User: The target is the anti-sigma factor antagonist from Mesoaciditogaceae: MEIRKNGNDSLAILKGELDAYQSIDFKKRMIEEAINATNKRILVDMTNLSYIDSAGLGALVSLLKRANEGSKEIRFFGMRNNVKKIFELTKLNMIFKIFDTYEEASA

The starting nanobody, numbered sequentially, is: DVQLQESGGGLVQAGGSLRLSCAASGSSVSDMLMGWWRQAPGKEREFVARIYGRFPTSLADSVKGRFTISIDSAENTLALQMNRLKPEDTAVYYCFALLDGLYWGQGTQVTVSS

A model of the two together, with the target as the first chain:
Amino acid sequence: MEIRKNGNDSLAILKGELDAYQSIDFKKRMIEEAINATNKRILVDMTNLSYIDSAGLGALVSLLKRANEGSKEIRFFGMRNNVKKIFELTKLNMIFKIFDTYEEASA
Amino acid sequence: DVQLQESGGGLVQAGGSLRLSCAASGSSVSDMLMGWWRQAPGKEREFVARIYGRFPTSLADSVKGRFTISIDSAENTLALQMNRLKPEDTAVYYCFALLDGLYWGQGTQVTVSS
């Protein structure tokens, strides 16, 4: 995972899999480098995320709660169809701000 | 490790009410995304209701206006109040929680007779 700063945005770029092991580091880094940053908006690039399990979903839900508590906007984009289906099945698409492209998420 | 136990199911006449409860252990109900799914005979599991933090609650269209989801932090329980029950609400109702994984209860049967 890479985190970049661009203006008022923190851009987190996910790659590979988000499972129980990866979720521990993911949550820690997102809190330290994005939630606690001065940037007001967090963009999460899921374009290269190939797999997510229930622990990964829990990490994203925890991140959403932490962002909301810190008055930070968080947006997600680039979900592949397999990940998007999991969000729809679990109704997480109803509380997450999800976009198809970086341009749409960053508008 | 989160564990969930449902209670409050049973047989009820159409138009009646039931209150389901889900006792949680291993974590606080206020820290988890929690909700209810149901499975009618011969059908796939379907979403019923969800509650998480300060986000607006979410209910399936088929139960809006009839069902209410809530948590009780003191008792560490999730509840589903089901009013104006219909035979179509007959199903096994499952409590679920999402924290560091997805956790399910064993289910409680709700049967609504006409």
């Amino acid at each position: 995972m890479e985190i970049r700063k661009n203006g008022n945005d923190s851009l987190a770029i996910l790659k590979g899999e988000l499972d129980a092991y990866q979720s521990i580091d993911f949550k820690k880094r997102m809190i330290e480098e994005a939630i606690n940053a001065t940037n007001k908006r967090i963009l999460v690039d899921m374009t290269n995320l190939s797999y997510i399990d229930s622990a990964g979903l829990g990490a994203l839900v925890s991140l959403l709660k932490r962002a909301n508590e810190g008055s930070k906007e968080i947006r997600f984009f680039g979900m592949r169809n397999n990940v998007k289906k999991i969000f729809e099945l679990t109704k997480l698409n109803m509380i997450f701000k999800i976009f198809d492209t970086y341009e749409e998420a960053s508008a | 490790d989160v564990q969930l136990q449902e209670s409050g199911g049973g047989l009820v006449q159409a138009g009646g009410s039931l209150r389901l409860s889900c006792a949680a252990s291993g974590s606080s109900v206020s820290d988890m995304l929690m909700g209810w799914w149901r499975q009618a005979p011969g059908k796939e599991r379907e979403f019923v209701a969800r509650i998480y933090g300060r986000f607006p609650t979410s209910l399936a269209d088929s139960v809006k206006g009839r069902f209410t989801i809530s948590i009780d932090s003191a008792e560490n329980t999730l509840a589903l109040q089901m009013n104006r029950l219909k035979p179509e609400d007959t199903a096994v109702y499952y409590c679920f929680a999402l924290l560091d994984g997805l956790y399910w209860g064993q289910g409680t049967q709700v049967t609504v007779s006409s």

Expert: The structures and binding effects described here are computed predictions rather than measurements.

User: In the binder's CDR2, Phe55 rests against the target's Leu64 and Asn68. What does F55E do?

Expert: It ranks lower than the parent sequence, and no reliable binding arrangement emerges. Glutamate probably makes a poor substitute for a ring covering a nonpolar leucine.

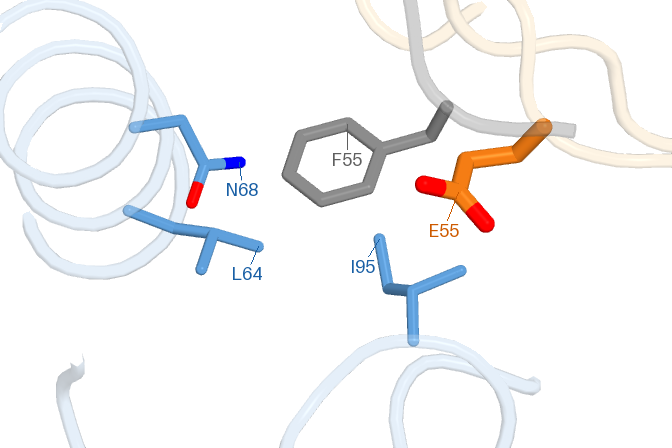
F55E beside target Leu64, Asn68 and Ile95, with the old side chain gray, the new one orange and target residues blue. Here and below, any dashes link polar atoms that lie close in one sampled model; the text counts only contacts that most of the models share.

User: Arg50 in CDR2 grazes target Lys91 and Ile95. How about R50K?

Expert: This mutant comes out behind in the prediction, with its placement uncertain. Lysine keeps the charge, so arginine's reach or broader hydrogen-bonding group may matter.

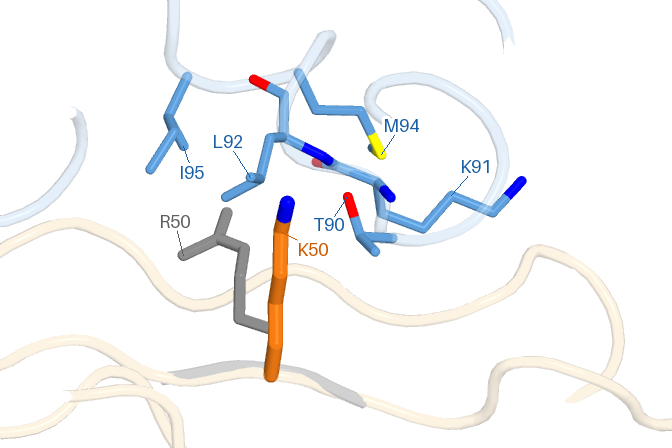
R50K overlaid on the parent's pose, near target Thr90, Lys91 and Ile95.

User: Leu33 in CDR1 sits against target Val61. What happens with L33I?

Expert: The mutation is predicted to be harmful, leaving the complex poorly defined. Isoleucine is similarly nonpolar, but branching nearer the backbone may spoil the fit.

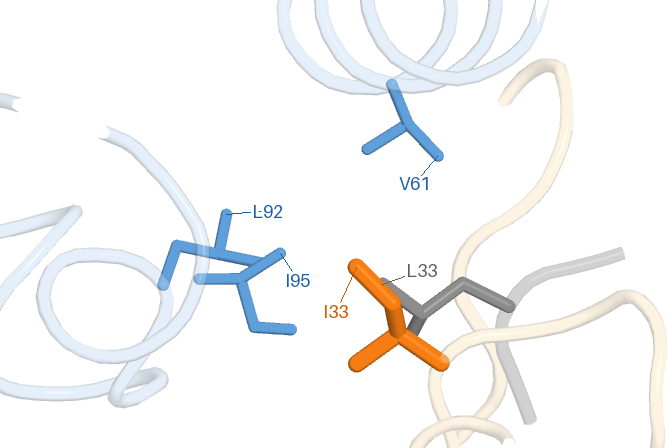
L33I with target Val61, Leu92 and Ile95.

User: Back at the binder's Phe55, against target Leu64 and Asn68, what about F55K?

Expert: It ranks lower and cannot be placed with confidence. Since either charge fares poorly here, losing the ring's nonpolar surface is the likely cause.

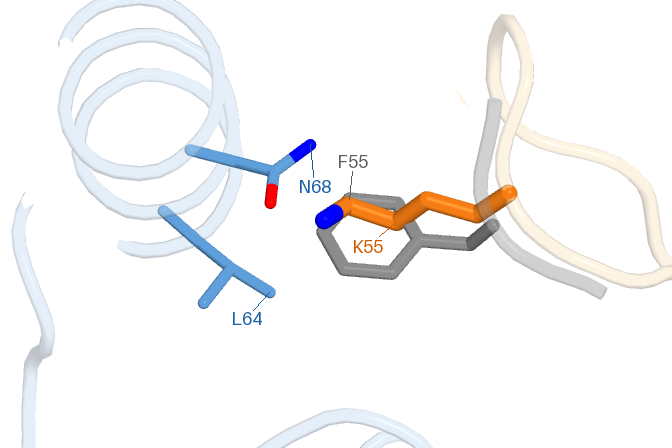
F55K overlaid on the parent's pose, beside target Leu64 and Asn68.

User: Leu98 in CDR3 nestles among target Leu57, Gly58, Val61 and Leu92. How does L98R fare?

Expert: It comes out behind in the prediction, without a dependable pose. This largely nonpolar helical patch probably cannot accommodate a long, charged side chain.

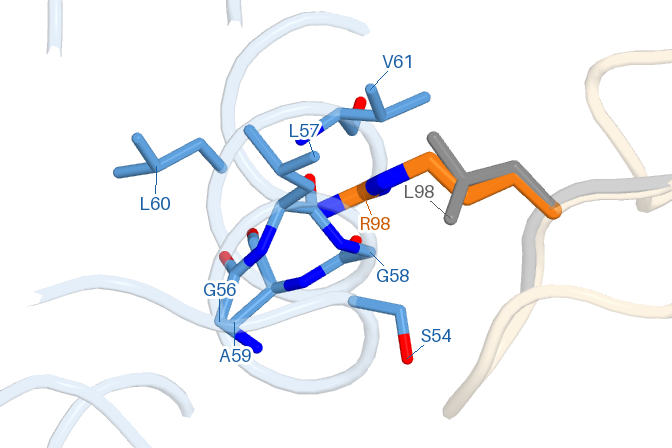
L98R overlaid on the parent's pose, near target Leu57, Gly58 and Val61.

User: Gly101 in CDR3 just brushes target Ser54 and Ala55. What does G101L do?

Expert: The mutant ranks lower, and its contacts are uncertain. There may be too little room for leucine, or the loop may need glycine's backbone freedom.

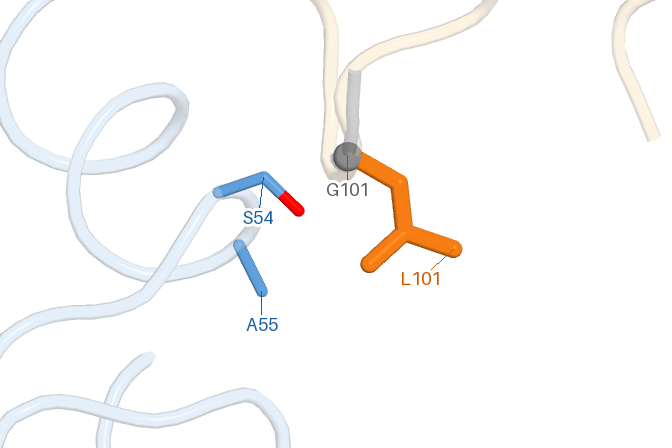
G101L overlaid on the parent's pose, beside target Ser54 and Ala55.

User: And G101F, at that same light contact with target Ser54 and Ala55?

Expert: It too is predicted to be harmful, with no settled pose. Crowding or loop strain could explain both replacements. The starting nanobody remains the parent sequence.

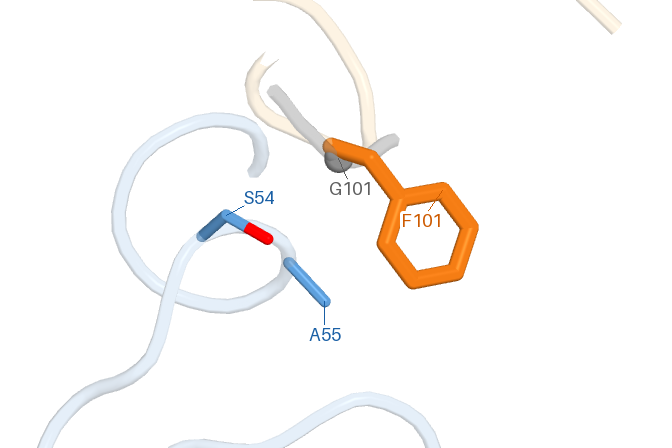
G101F with target Ser54 and Ala55.

User: Tyr52 in CDR2 lies against target Val61 and Lys65 and hydrogen-bonds to Val61's backbone. What about Y52L?

Expert: It ranks far higher and becomes the parent sequence. Leucine keeps the packing without the hydrogen bond. Binder Arg50 gains a hydrogen bond to target Lys91's backbone, while binder Ser58 and Leu98 now meet target Lys91 and Ser54, respectively. Binder Trp37 loses target Leu89, and Leu98 loses target Val61. The smaller side chain may let the nanobody settle more favorably against the helices.

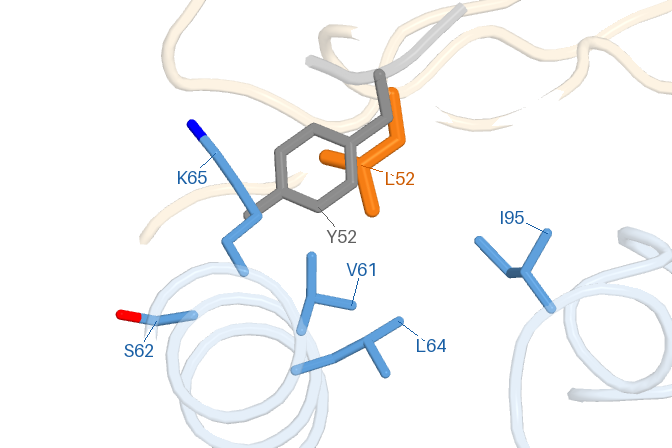
Y52L with target Val61, Leu64 and Lys65.

User: Binder Leu98 now contacts target Ser54, Leu57 and Gly58. What happens with L98S?

Expert: That comes out far behind in the prediction, with no trustworthy placement. Serine is small and polar; together with the arginine result, this suggests the patch needs nonpolar bulk.

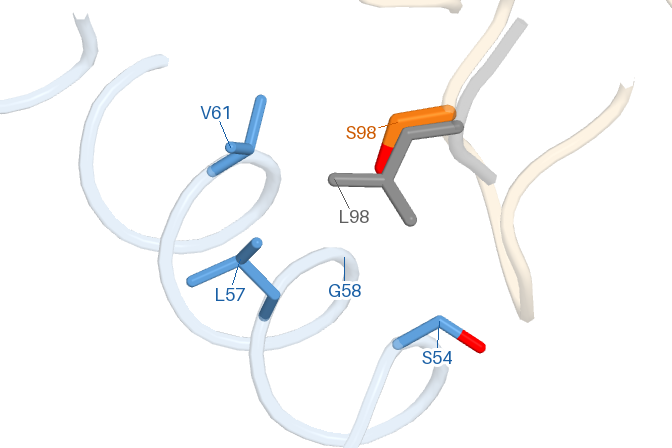
L98S with target Ser54, Leu57, Gly58 and Val61.

User: Ser58 in CDR2 leans on target Lys91. How does S58G do?

Expert: It is predicted to be very harmful, and the binding arrangement becomes unclear. Removing the side chain probably sacrifices packing and loosens the backbone.

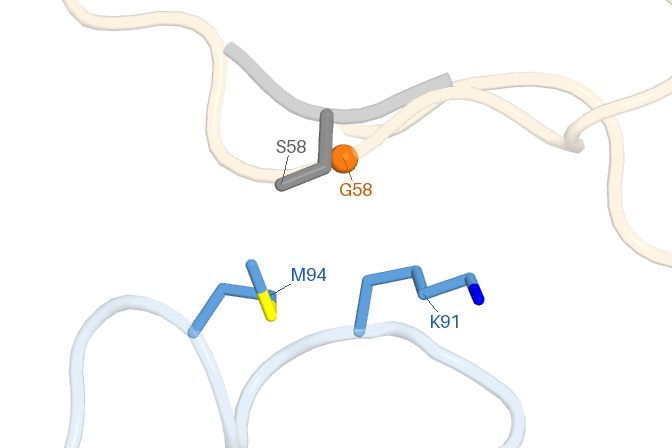
S58G overlaid on the parent's pose, near target Lys91 and Met94.

User: Gly53 in CDR2 has no consistent contact with the target. What about G53E?

Expert: This mutant ranks higher and is the new parent sequence. Glutamate makes no steady contact either, and binder Arg50 loses its hydrogen bond to target Lys91's backbone. The contacts do not explain the gain.

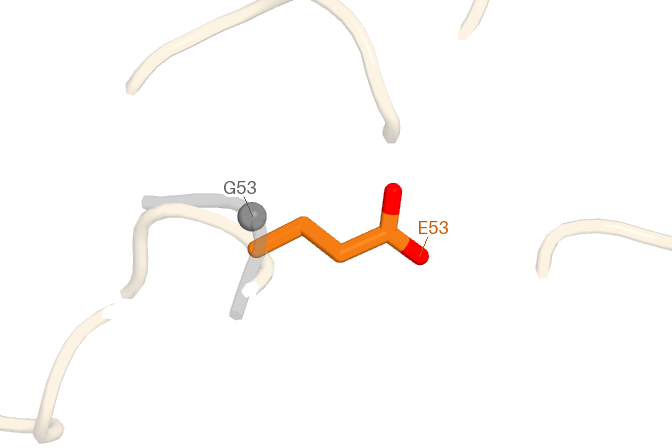
G53E, with no target residue close enough to draw.

User: Asp100 in CDR3 skims target Ala55. What does D100I do?

Expert: It ranks far lower. Isoleucine only grazes target Ser54 and Ala55, while binder Leu98 loses its packing against Ser54. The mutation may shift the loop while leaving a greasy side chain mostly exposed.

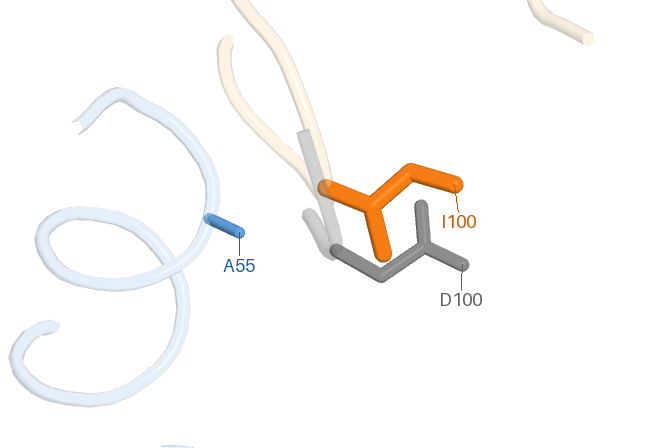
D100I beside target Ala55.

User: Asp31 in CDR1 forms a salt bridge with target Lys65. How about D31H?

Expert: The prediction puts it far behind. A hydrogen bond from histidine's backbone to that lysine replaces the salt bridge, and probably cannot make up for the missing negative charge.

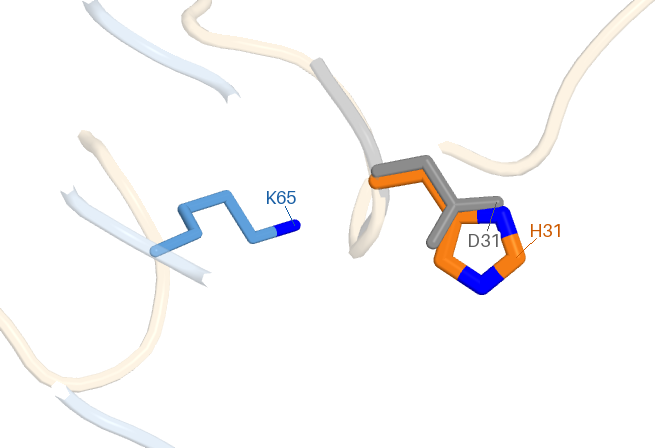
D31H beside target Lys65.

User: Returning to binder Ser58, against target Lys91, what happens with S58A?

Expert: It is predicted to be very helpful and joins the parent sequence. Alanine keeps the Lys91 contact. Binder Arg50 gains hydrogen bonds to the backbone of target Thr90 and Lys91, and framework Asp61 forms a salt bridge with that lysine. Dropping the hydroxyl while keeping a methyl group, which glycine lacks, may allow a snugger fit.

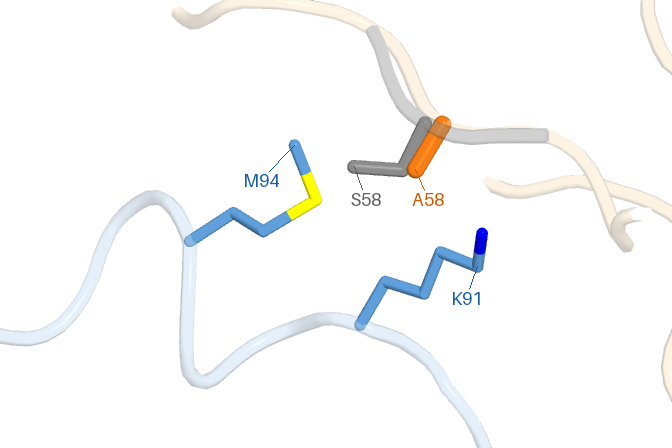
S58A with target Lys91 and Met94.

User: Pro56 in CDR2 makes glancing contact with target Ile95. How does P56F fare?

Expert: It ranks much lower. The nanobody adopts a different pose, with phenylalanine against target Val61 and Lys65. Trading rigid proline for a bulky ring may reshape the loop and displace its neighbors.

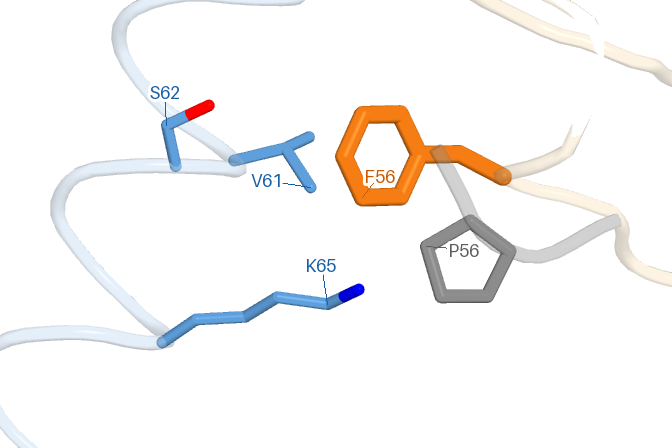
P56F near target Val61, Ser62 and Lys65, with the parent overlaid on the new pose.

User: Binder Ala58 sits against target Lys91. What does A58E do?

Expert: It comes out far behind in the prediction. Glutamate still meets Lys91, but binder Asp61 loses its salt bridge there. Binder Arg50 loses its hydrogen bond to target Thr90 and its packing against target Leu92, although binder Asp31's backbone gains a hydrogen bond to target Lys65. Despite the complementary charge, glutamate is probably too large here.

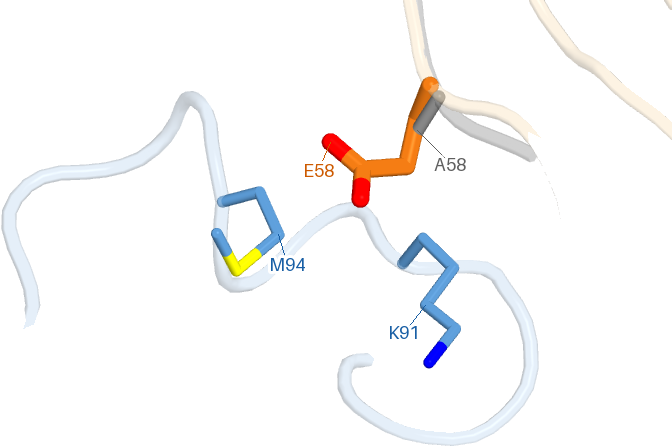
A58E with target Lys91 and Met94.

User: Which sequence is best overall?

Expert: Y52L+G53E+S58A ranks far higher than the start and has a confidently predicted interface: DVQLQESGGGLVQAGGSLRLSCAASGSSVSDMLMGWWRQAPGKEREFVARILERFPTALADSVKGRFTISIDSAENTLALQMNRLKPEDTAVYYCFALLDGLYWGQGTQVTVSS

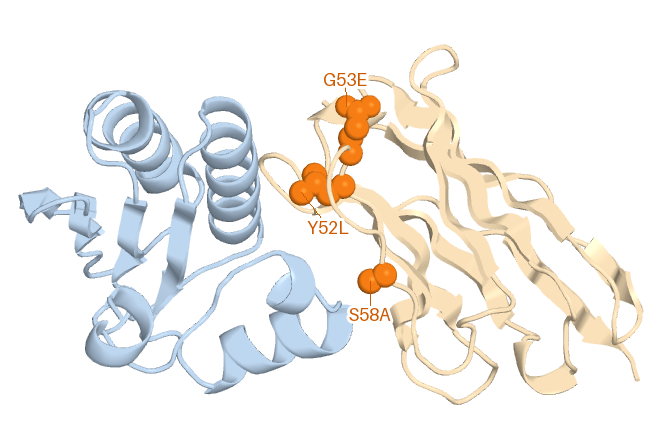
The final complex, with the target pale blue, the binder pale orange and the Y52L+G53E+S58A side chains as orange spheres.

User: What does this target want from a binder?

Expert: The predictions favor nonpolar side chains against the target's helices: binder Leu33 and Leu52 on target Val61, Phe55 on target Leu64 and Ile95, Leu98 on target Leu57 and Gly58, and framework Trp37 and Phe47 on target Leu89.

Around that packing, they favor binder Asp31 and Asp61 pairing with target Lys65 and Lys91, and binder Arg50 bonding to the target's backbone. Binder position 58 does best with compact alanine, and glutamate is favored at 53 for unclear reasons.

In the binder, they argue against charge at 55 or 98, serine at 98, isoleucine at 33, lysine at 50, losing the acid at 31, glycine or glutamate at 58, and bulky nonpolar replacements for Pro56, Asp100 or Gly101.